Scientist: One loop aspartate on our target, a DsrE family protein from Micrococcaceae, is hemmed in by three side chains of the starting nanobody.

The target reads: MELSDRETGGTSSEPETRIDVAARTDDALPGLVMHGFGPDSGTWLAGVLRSAGNSRRALGPDRRVEVVVQGFGVRLLRSGIGNESALDGALSQDIHVLACRNSMTHAAVQTDELHRGVETVDAAVAHLARRQWEGWAYVRL

The nanobody, numbered sequentially rather than by an antibody scheme, reads: QVQLVESGGGLVQAEGSLRLSCLVSGDITGSYSLGWYRQAPGKQREFVARIYDNDYTVYADSVRGRFTISKDNSKKTLYLQMGSLQPEDTAVYYCRLSNDKDYWGQGTQVTVSS

Structure prediction before any mutation:
């Protein structure tokens, strides 16, 4: 049987272990990272999320939008305390809401208390710096 | 390093269905989300659906009710079940993983003929 269709007398190429995976496109347009830093009460988070939604609509769909929450304000990201509509509104507009895990530790917030769809980052300042090095616009509210 | 490879695209008639797959490989740390985005010719890329580590799902209004995002952690695969397809759904569909970084696949073409 057989099957041979191509006889190549050459030796092996460079290791073919270079897997032909799809190229990543992590250099999409830089986005907007909004920094929310406030107390564990009040309406400031809803205001930040509203501004993020306004920004999503004004900047168009290609600009990624993140809201990073630092400080005791991470308590406002918990489910069951009244911010669910604002959070869901932001999430459905392709806005990522990120809680600082260091702030969560200080505020005694466990990951399973967060509203569904809220993500976390290890350190807010490091994430904010990284986004700015990647060319993202930074806004503190 | 995380890599994403989409498959399952193709040509389908209007009102038809397709299921896209995205194989995720590499080490993922922390919480993350997986999503689908699409870009039609001459248009900006747009959000389609996202699924979070805790299985919460979010959809763009234009696909809610017709598309279902899901994942199978044991196979490290993200899915998009697309039903009731219309010509306006024609686009390159991209898989995305987001944690402290963004990772994108190269995309798979979906073409819906009328």
């Amino acid at each position: 049987m057989e099957l041979s269709d191509r006889e190549t007398g050459g030796t092996s190429s460079e290791p073919e272990t270079r897997i032909d995976v799809a190229a990543r496109t992590d250099d999409a347009l830089p986005g907007l990272v909004m920094h929310g830093f406030g107390p564990d009460s009040g309406t400031w988070l809803a205001g930040v999320l509203r501004s993020a939604g306004n920004s999503r609509r004004a900047l168009g769909p290609d600009r990624r939008v993140e809201v990073v929450v630092q400080g005791f304000g991470v308590r406002l990201l918990r489910s069951g305390i009244g911010n669910e509509s604002a959070l869901d509104g932001a999430l459905s507009q392709d806005i990522h809401v990120l809680a600082c895990r260091n702030s969560m530790t200080h505020a005694a917030v466990q990951t399973d208390e967060l509203h569904r769809g809220v993500e976390t980052v290890d350190a807010a300042v490091a994430h904010l710096a990284r986004r700015q090095w990647e060319g993202w616009a930074y806004v503190r509210l | 390093q995380v890599q994403l490879v989409e498959s399952g695209g193709g040509l389908v008639q209007a009102e038809g269905s397709l299921r896209l797959s995205c194989l995720v490989s590499g080490d993922i740390t922390g919480s993350y989300s997986l999503g689908w985005y699409r870009q039609a010719p001459g248009k900006q890329r747009e959000f389609v659906a996202r699924i979070y580590d805790n299985d919460y799902t979010v959809y763009a209004d234009s696909v809610r009710g017709r598309f279902t995002i899901s994942k199978d952690n044991s196979k490290k695969t993200l899915y998009l079940q697309m039903g009731s397809l219309q010509p306006e759904d024609t686009a390159v569909y991209y898989c995305r993983l987001s944690n402290d970084k963004d990772y994108w696949g190269q995309g798979t073409q979906v073409t819906v003929s009328s």

Colleague: That is target Asp94, met by binder Tyr37, Phe47 and Arg50. Every structure and outcome here is computed, with no experiment behind it. Each step alters the best design so far and is compared with it.

Scientist: CDR3 Lys101 has no steady partner. How does p.Lys101Tyr affect the bound state?

Colleague: It is predicted to be stabilised, so Tyr101 stays. The ring rests on target Arg130, and a shifted pose lets binder Arg45 pair with target Asp27. An aromatic probably suits that arginine better than another positive charge.

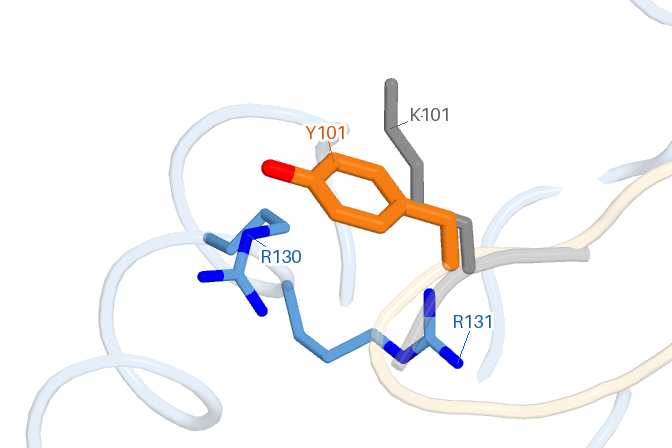
The p.Lys101Tyr swap near Arg130 and Arg131, with the old side chain gray, the new orange and target residues blue. Dashes in these pictures mark polar contacts in a single prediction; the text goes by what most predictions agree on, which may be fewer bonds.

Scientist: Gly30 grazes target Arg101, Val58 lies against target Leu91 and Ser92, and Tyr101 against target Arg130. Would p.Gly30Asp, p.Val58Ile and p.Tyr101Lys be an upgrade?

Colleague: No, a predicted downgrade. Ile58 keeps valine's contacts, but Asp30 and Lys101 find no steady partner, and binder Arg45 loses its salt bridge. Undoing the previous gain may explain it.

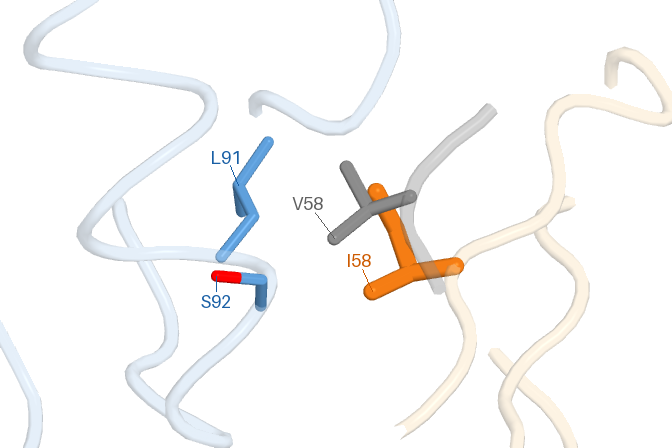
The p.Val58Ile swap beside target Leu91 and Ser92.

Scientist: Summarise p.Tyr52Ser, p.Val58Phe and p.Arg96Asp. The old residues touch target Gly117 and Glu119, Leu91 and Ser92, and Arg64, respectively.

Colleague: Greatly reduced predicted binding, with no reliable pose. Shrinking one CDR2 packing residue while enlarging another may spoil the fit, though the charge reversal could also matter.

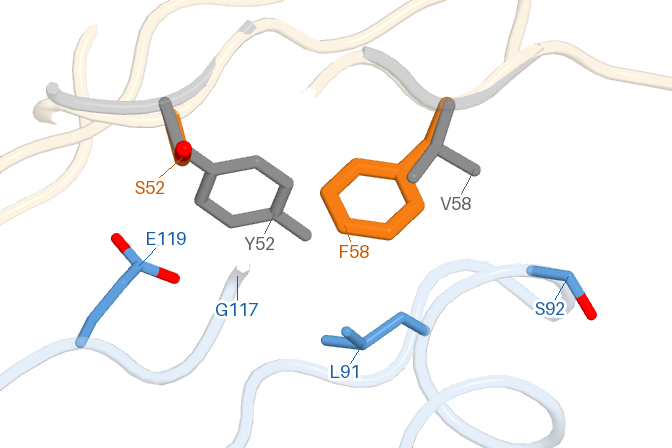
The p.Val58Phe and p.Tyr52Ser swaps, overlaid on the earlier pose, with target Leu91, Ser92, Gly117 and Glu119.

Scientist: Ser98 skims target His96 and Glu119, Asn99 skims target His127 and Arg131, and Tyr101 retains its contact. What about p.Ser98Tyr, p.Asn99Thr and p.Tyr101Lys?

Colleague: The modelled complex is severely destabilised and has no convincing arrangement. Tyr98 may be too bulky, on top of losing the ring at 101.

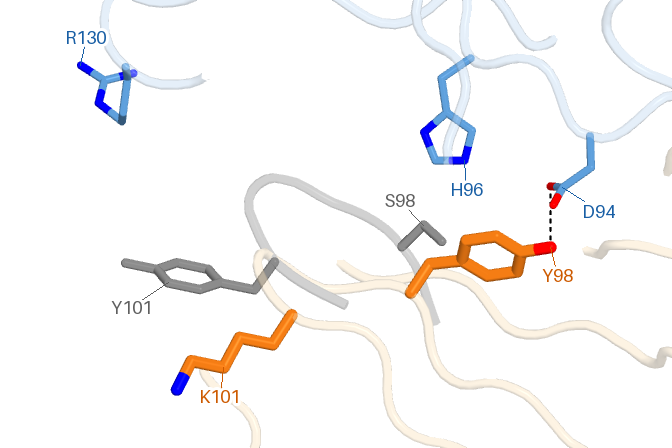
The p.Ser98Tyr and p.Tyr101Lys swaps near target Asp94, His96 and Arg130.

Scientist: Would p.Asn99Phe, p.Asp100Asn and p.Tyr101Phe help? Asp100 sits near target Asp122 and makes a backbone hydrogen bond to target Arg130; its neighbours are as before.

Colleague: No, a downgrade is expected. Phe101 still meets target Arg130, but Phe99 and Asn100 only brush the target. The missing backbone bond may contribute.

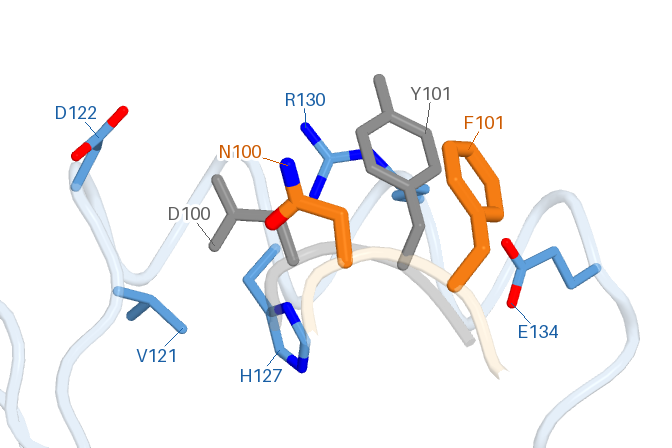
The p.Asp100Asn and p.Tyr101Phe swaps near target Asp122, His127 and Arg130.

Scientist: Tyr52 covers target Gly117 and Glu119, Tyr56 covers target Arg116 and Gly117, and Asp102 pairs with target Arg64 and Arg131. Sum up p.Tyr52Trp, p.Tyr56Lys and p.Asp102Tyr.

Colleague: Much weaker predicted binding, without a dependable pose. Removing salt bridges while reshaping both CDR2 contacts is plausibly too disruptive.

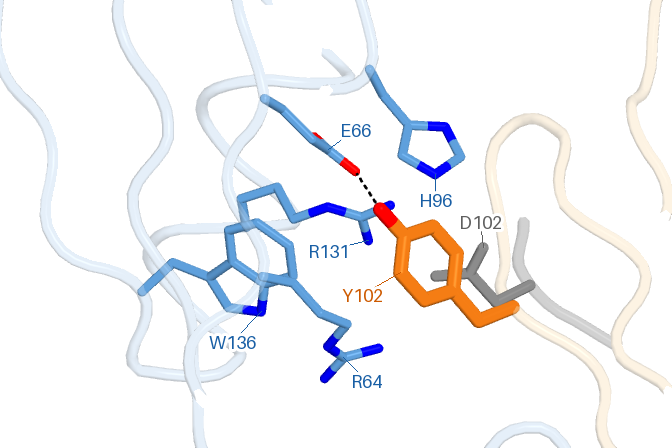
The p.Asp102Tyr swap near target Arg64, Glu66 and Arg131.

Scientist: Ile28 has no steady contact, Ser98 skims target His96, and Asp100 bonds to target Arg130. How do p.Ile28Thr, p.Ser98Glu and p.Asp100Arg affect the complex?

Colleague: It is stabilised in the prediction, and all three stay. Glu98 hydrogen-bonds to target His96, Thr28 stays free, and Arg100 approaches the like-charged target Arg130. The pose shifts, bonding binder Tyr56 to target Asp88 but costing the Arg45 bridge and Tyr101 packing. The new hydrogen bonds may outweigh those losses.

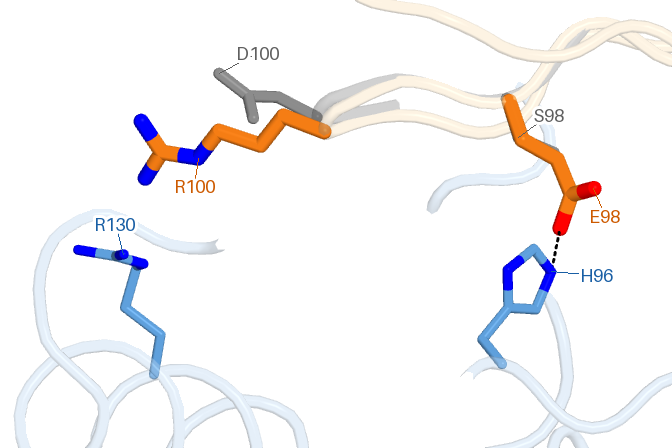
The p.Asp100Arg and p.Ser98Glu swaps by target His96 and Arg130, with the old binder overlaid on the new pose.

Scientist: Tyr101 is now unengaged, Tyr52 covers target Gly117 and Glu119, and Tyr56 bonds to target Asp88. Are p.Tyr52Met, p.Tyr56Arg and p.Tyr101Asn an upgrade?

Colleague: Yes, a predicted upgrade, carried forward. Met52 preserves the packing, Arg56 hydrogen-bonds to the target backbone at Thr111, Asp112 and Leu114, and Asn101 makes only glancing contact. Binder Arg96 and Arg100 gain salt bridges to target Asp94 and Glu134, while binder Asp102 loses target Arg64. The added polar contacts probably compensate.

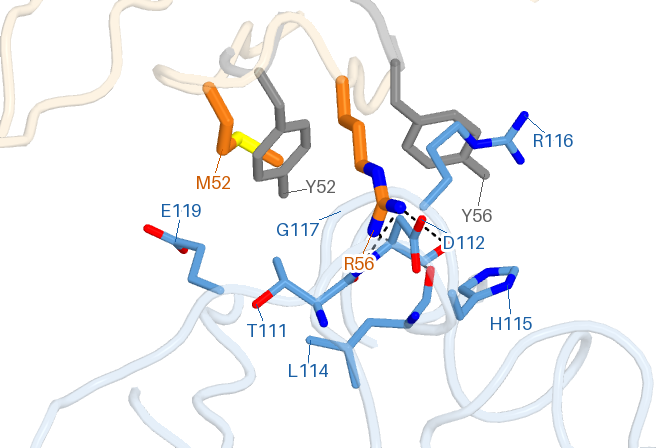
The p.Tyr56Arg and p.Tyr52Met swaps near target Thr111, Asp112, Leu114, Gly117 and Glu119.

Scientist: Met52 and Arg56 hold those contacts, and Asp102 rests on target Ala28. Summarise p.Met52Tyr, p.Arg56Tyr and p.Asp102Ser.

Colleague: Enhanced predicted binding, making this the best design so far. Both tyrosines regain their contacts, and Ser102 meets target Asp27, where a neutral residue should avoid repulsion. Binder Asn54 and Arg100 gain backbone bonds to target Arg116 and Arg131, though binder Arg96 leaves target Asp94. No swap can take sole credit.

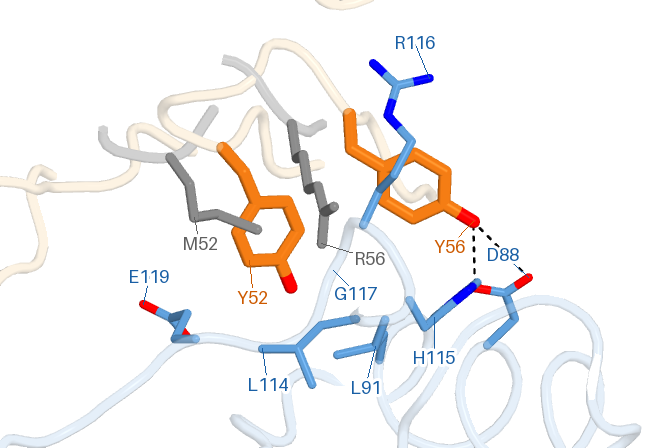
The p.Arg56Tyr and p.Met52Tyr swaps near target Asp88, Arg116, Gly117 and Glu119.

Scientist: CDR1 Ser33 just reaches target His96. What does p.Ser33Arg do to the bound state?

Colleague: It is predicted to be strongly destabilised. Arg33 bonds to target His96 and Glu119, but binder Arg50 loses its bond to that histidine, and binder Asn54 its backbone bond. The long side chain seems to displace better interactions than it supplies.

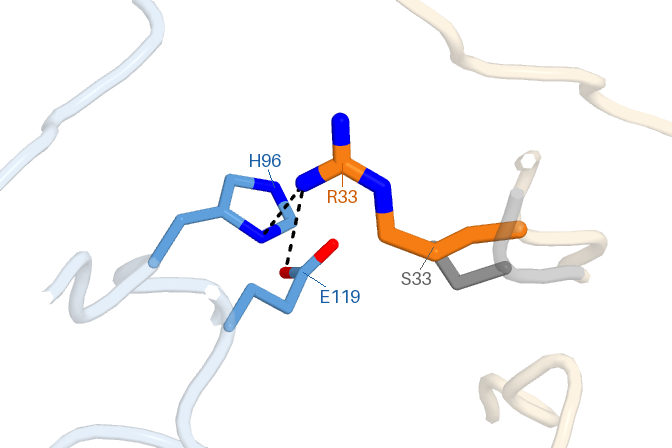
The p.Ser33Arg swap beside target His96 and Glu119.

Scientist: Asn54 hydrogen-bonds to target Arg116, Tyr59 grazes target Ser92, and Tyr103 has no steady partner. Would p.Asn54Leu, p.Tyr59Ile and p.Tyr103His improve things?

Colleague: No, a large predicted downgrade, with the pose unresolved. Leucine cannot make asparagine's side-chain bond to the target backbone, which is one possible cause.

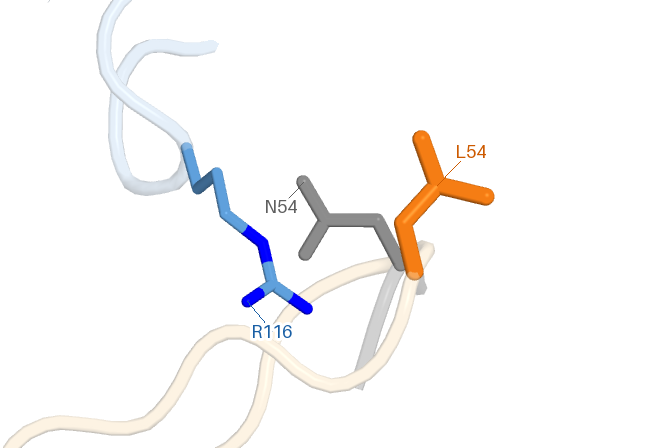
The p.Asn54Leu swap, overlaid on the earlier pose, beside target Arg116.

Scientist: Glu98 engages target Arg64 and His96, Arg100 pairs with target Glu134, and Asn101 brushes target Arg64. What follows from p.Glu98Thr, p.Arg100Ser and p.Asn101Gly?

Colleague: Reduced predicted binding. Thr98 merely leans on target His96, Ser100 keeps only its backbone bond, and Gly101 still brushes the target. Losing both salt bridges and binder Asn54's backbone bond probably adds up.

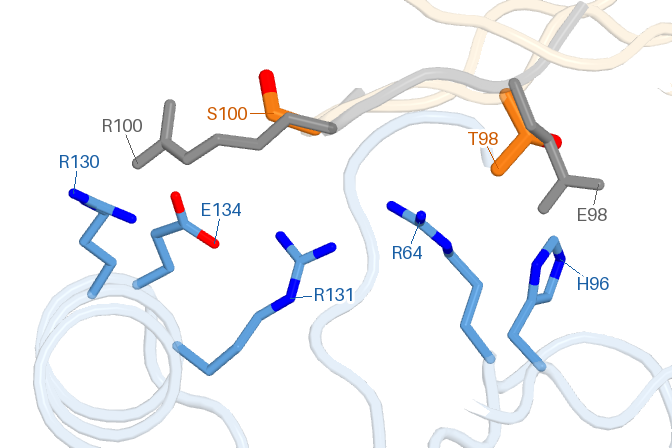
The p.Arg100Ser and p.Glu98Thr swaps near target Arg64, His96, Arg131 and Glu134.

Scientist: Tyr56 bonds to target Asp88, Tyr59 grazes target Ser92, and Arg96 pairs with target Asp27. How does the complex take p.Tyr56Glu, p.Tyr59Phe and p.Arg96His?

Colleague: It is heavily destabilised in the model, leaving no trustworthy pose. Glu56 would bring negative charge toward target Asp88, and His96 on the binder would probably forfeit the salt bridge.

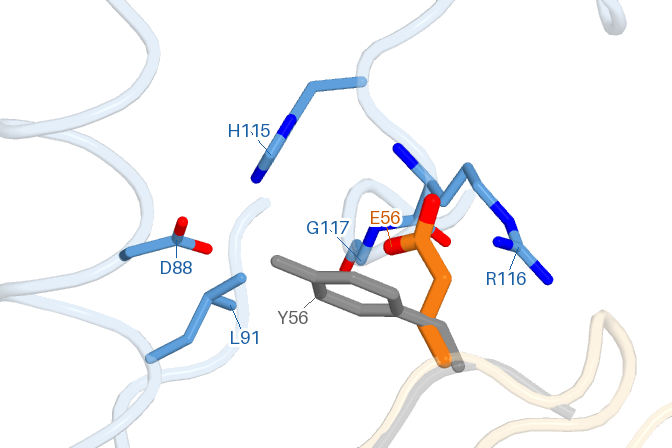
The p.Tyr56Glu swap, overlaid on the earlier pose, near target Asp88, Arg116 and Gly117.

Scientist: Ser31 has no steady contact, Arg100 pairs with target Glu134, and Asn101 brushes target Arg64. Are p.Ser31Gln, p.Arg100Asp and p.Asn101Arg an upgrade?

Colleague: No, more of a wash in the prediction, so they are not kept. Gln31 and Arg101 contribute little contact, while Asp100 makes backbone bonds with target Arg64 and Arg131. The bridge to target Glu134 therefore looks replaceable.

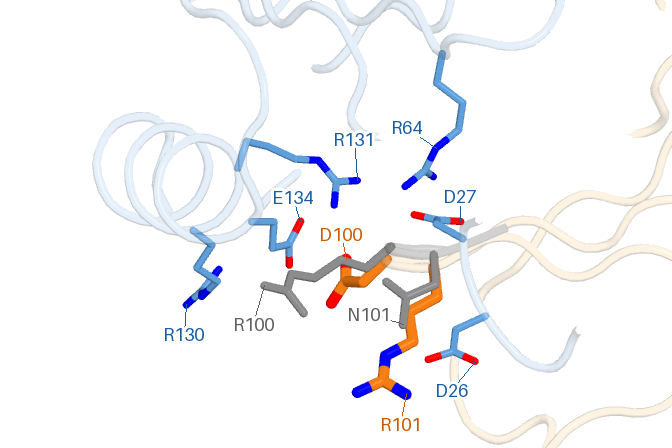
The p.Arg100Asp and p.Asn101Arg swaps near target Asp26, Arg64, Arg131 and Glu134.

Scientist: Summarise p.Tyr56Phe, p.Tyr59Lys and p.Tyr103Met. The first tyrosine bonds to target Asp88, the second grazes target Ser92, and the third is unengaged.

Colleague: Sharply reduced predicted binding. Lys59 still grazes and Met103 reaches target Asp26. Phe56 keeps its packing but lacks the hydroxyl for target Asp88, a plausible cause. The pose shifts, and binder Asn54's backbone bond goes too.

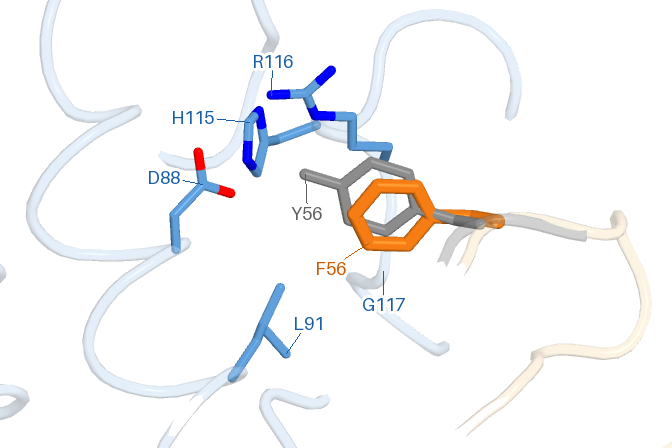
The p.Tyr56Phe swap near target Asp88, Arg116 and Gly117.

Scientist: Ser33 skims target His96, Tyr52 covers target Gly117 and Glu119, and Asn99 brushes target Arg64. How do p.Ser33Glu, p.Tyr52Pro and p.Asn99Thr affect the bound state?

Colleague: It is expected to be greatly destabilised. Glu33 bonds to target His96 but nears the like-charged Glu119, Pro52 loses target Gly117, and Thr99 changes little. Binder Arg50, Asn54 and Tyr56 lose bonds to target His96, Arg116 and Asp88, suggesting that CDR2 is unseated.

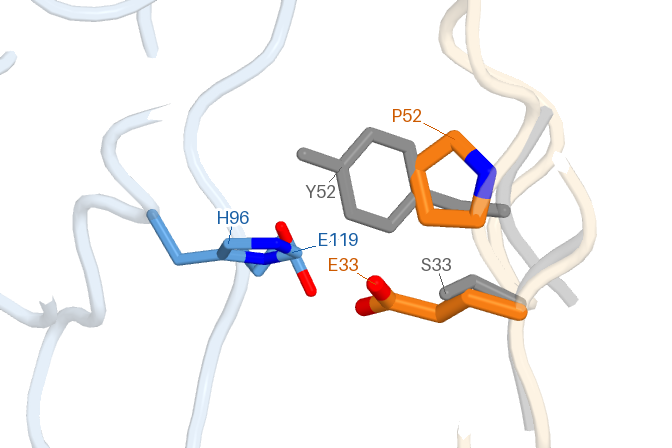
The p.Tyr52Pro and p.Ser33Glu swaps by target His96 and Glu119, with the old binder overlaid on the new pose.

Scientist: Tyr56, Arg100 and Ser102 meet target Asp88, Glu134 and Asp27, respectively. Would p.Tyr56Phe, p.Arg100Ile and p.Ser102Tyr be an upgrade?

Colleague: No, a steep predicted downgrade. Phe56 again lacks its hydrogen bond and Ile100 loses the salt bridge. Tyr102 settles on target Ala28 and Arg64, while binder Arg96 leaves that arginine and binder Asn54 loses its backbone bond. The missing hydroxyl is a recurring suspect, though never isolated.

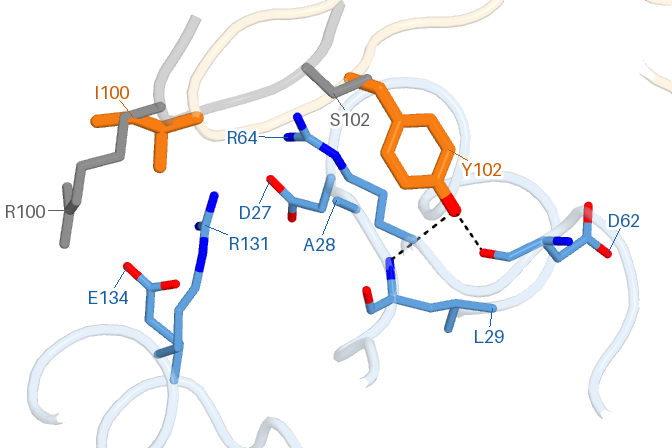
The p.Ser102Tyr and p.Arg100Ile swaps near target Asp27, Ala28, Arg64 and Glu134.

Scientist: Which design comes out best overall?

Colleague: The one from step nine, predicted to bind far better than the start. It carries p.Ile28Thr, p.Ser98Glu, p.Asp100Arg, p.Lys101Asn and p.Asp102Ser.

Its sequence is: QVQLVESGGGLVQAEGSLRLSCLVSGDTTGSYSLGWYRQAPGKQREFVARIYDNDYTVYADSVRGRFTISKDNSKKTLYLQMGSLQPEDTAVYYCRLENRNSYWGQGTQVTVSS

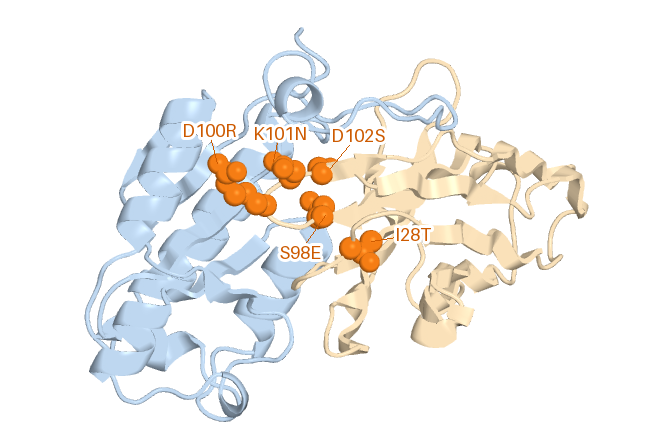
The final complex, with the target pale blue, the binder pale orange and side chains differing from the start as orange spheres.

Scientist: So what does this target want?

Colleague: The predictions favor keeping binder Tyr37, Phe47 and Arg50 around target Asp94, although those were never varied. In CDR2, they favor a sizeable packing residue at 52, Asn54 against the target Arg116 backbone, and a hydrogen-bond donor at 56, particularly tyrosine reaching target Asp88. In CDR3, they favor Arg96 by target Asp27, glutamate at 98 for target Arg64 and His96, and a small neutral residue at 102, while 100 can accommodate either charge. They argue against long charged side chains at 33, phenylalanine or glutamate at 56, and new contacts that cost established hydrogen bonds. Most swaps came in groups, so these individual preferences remain inferences.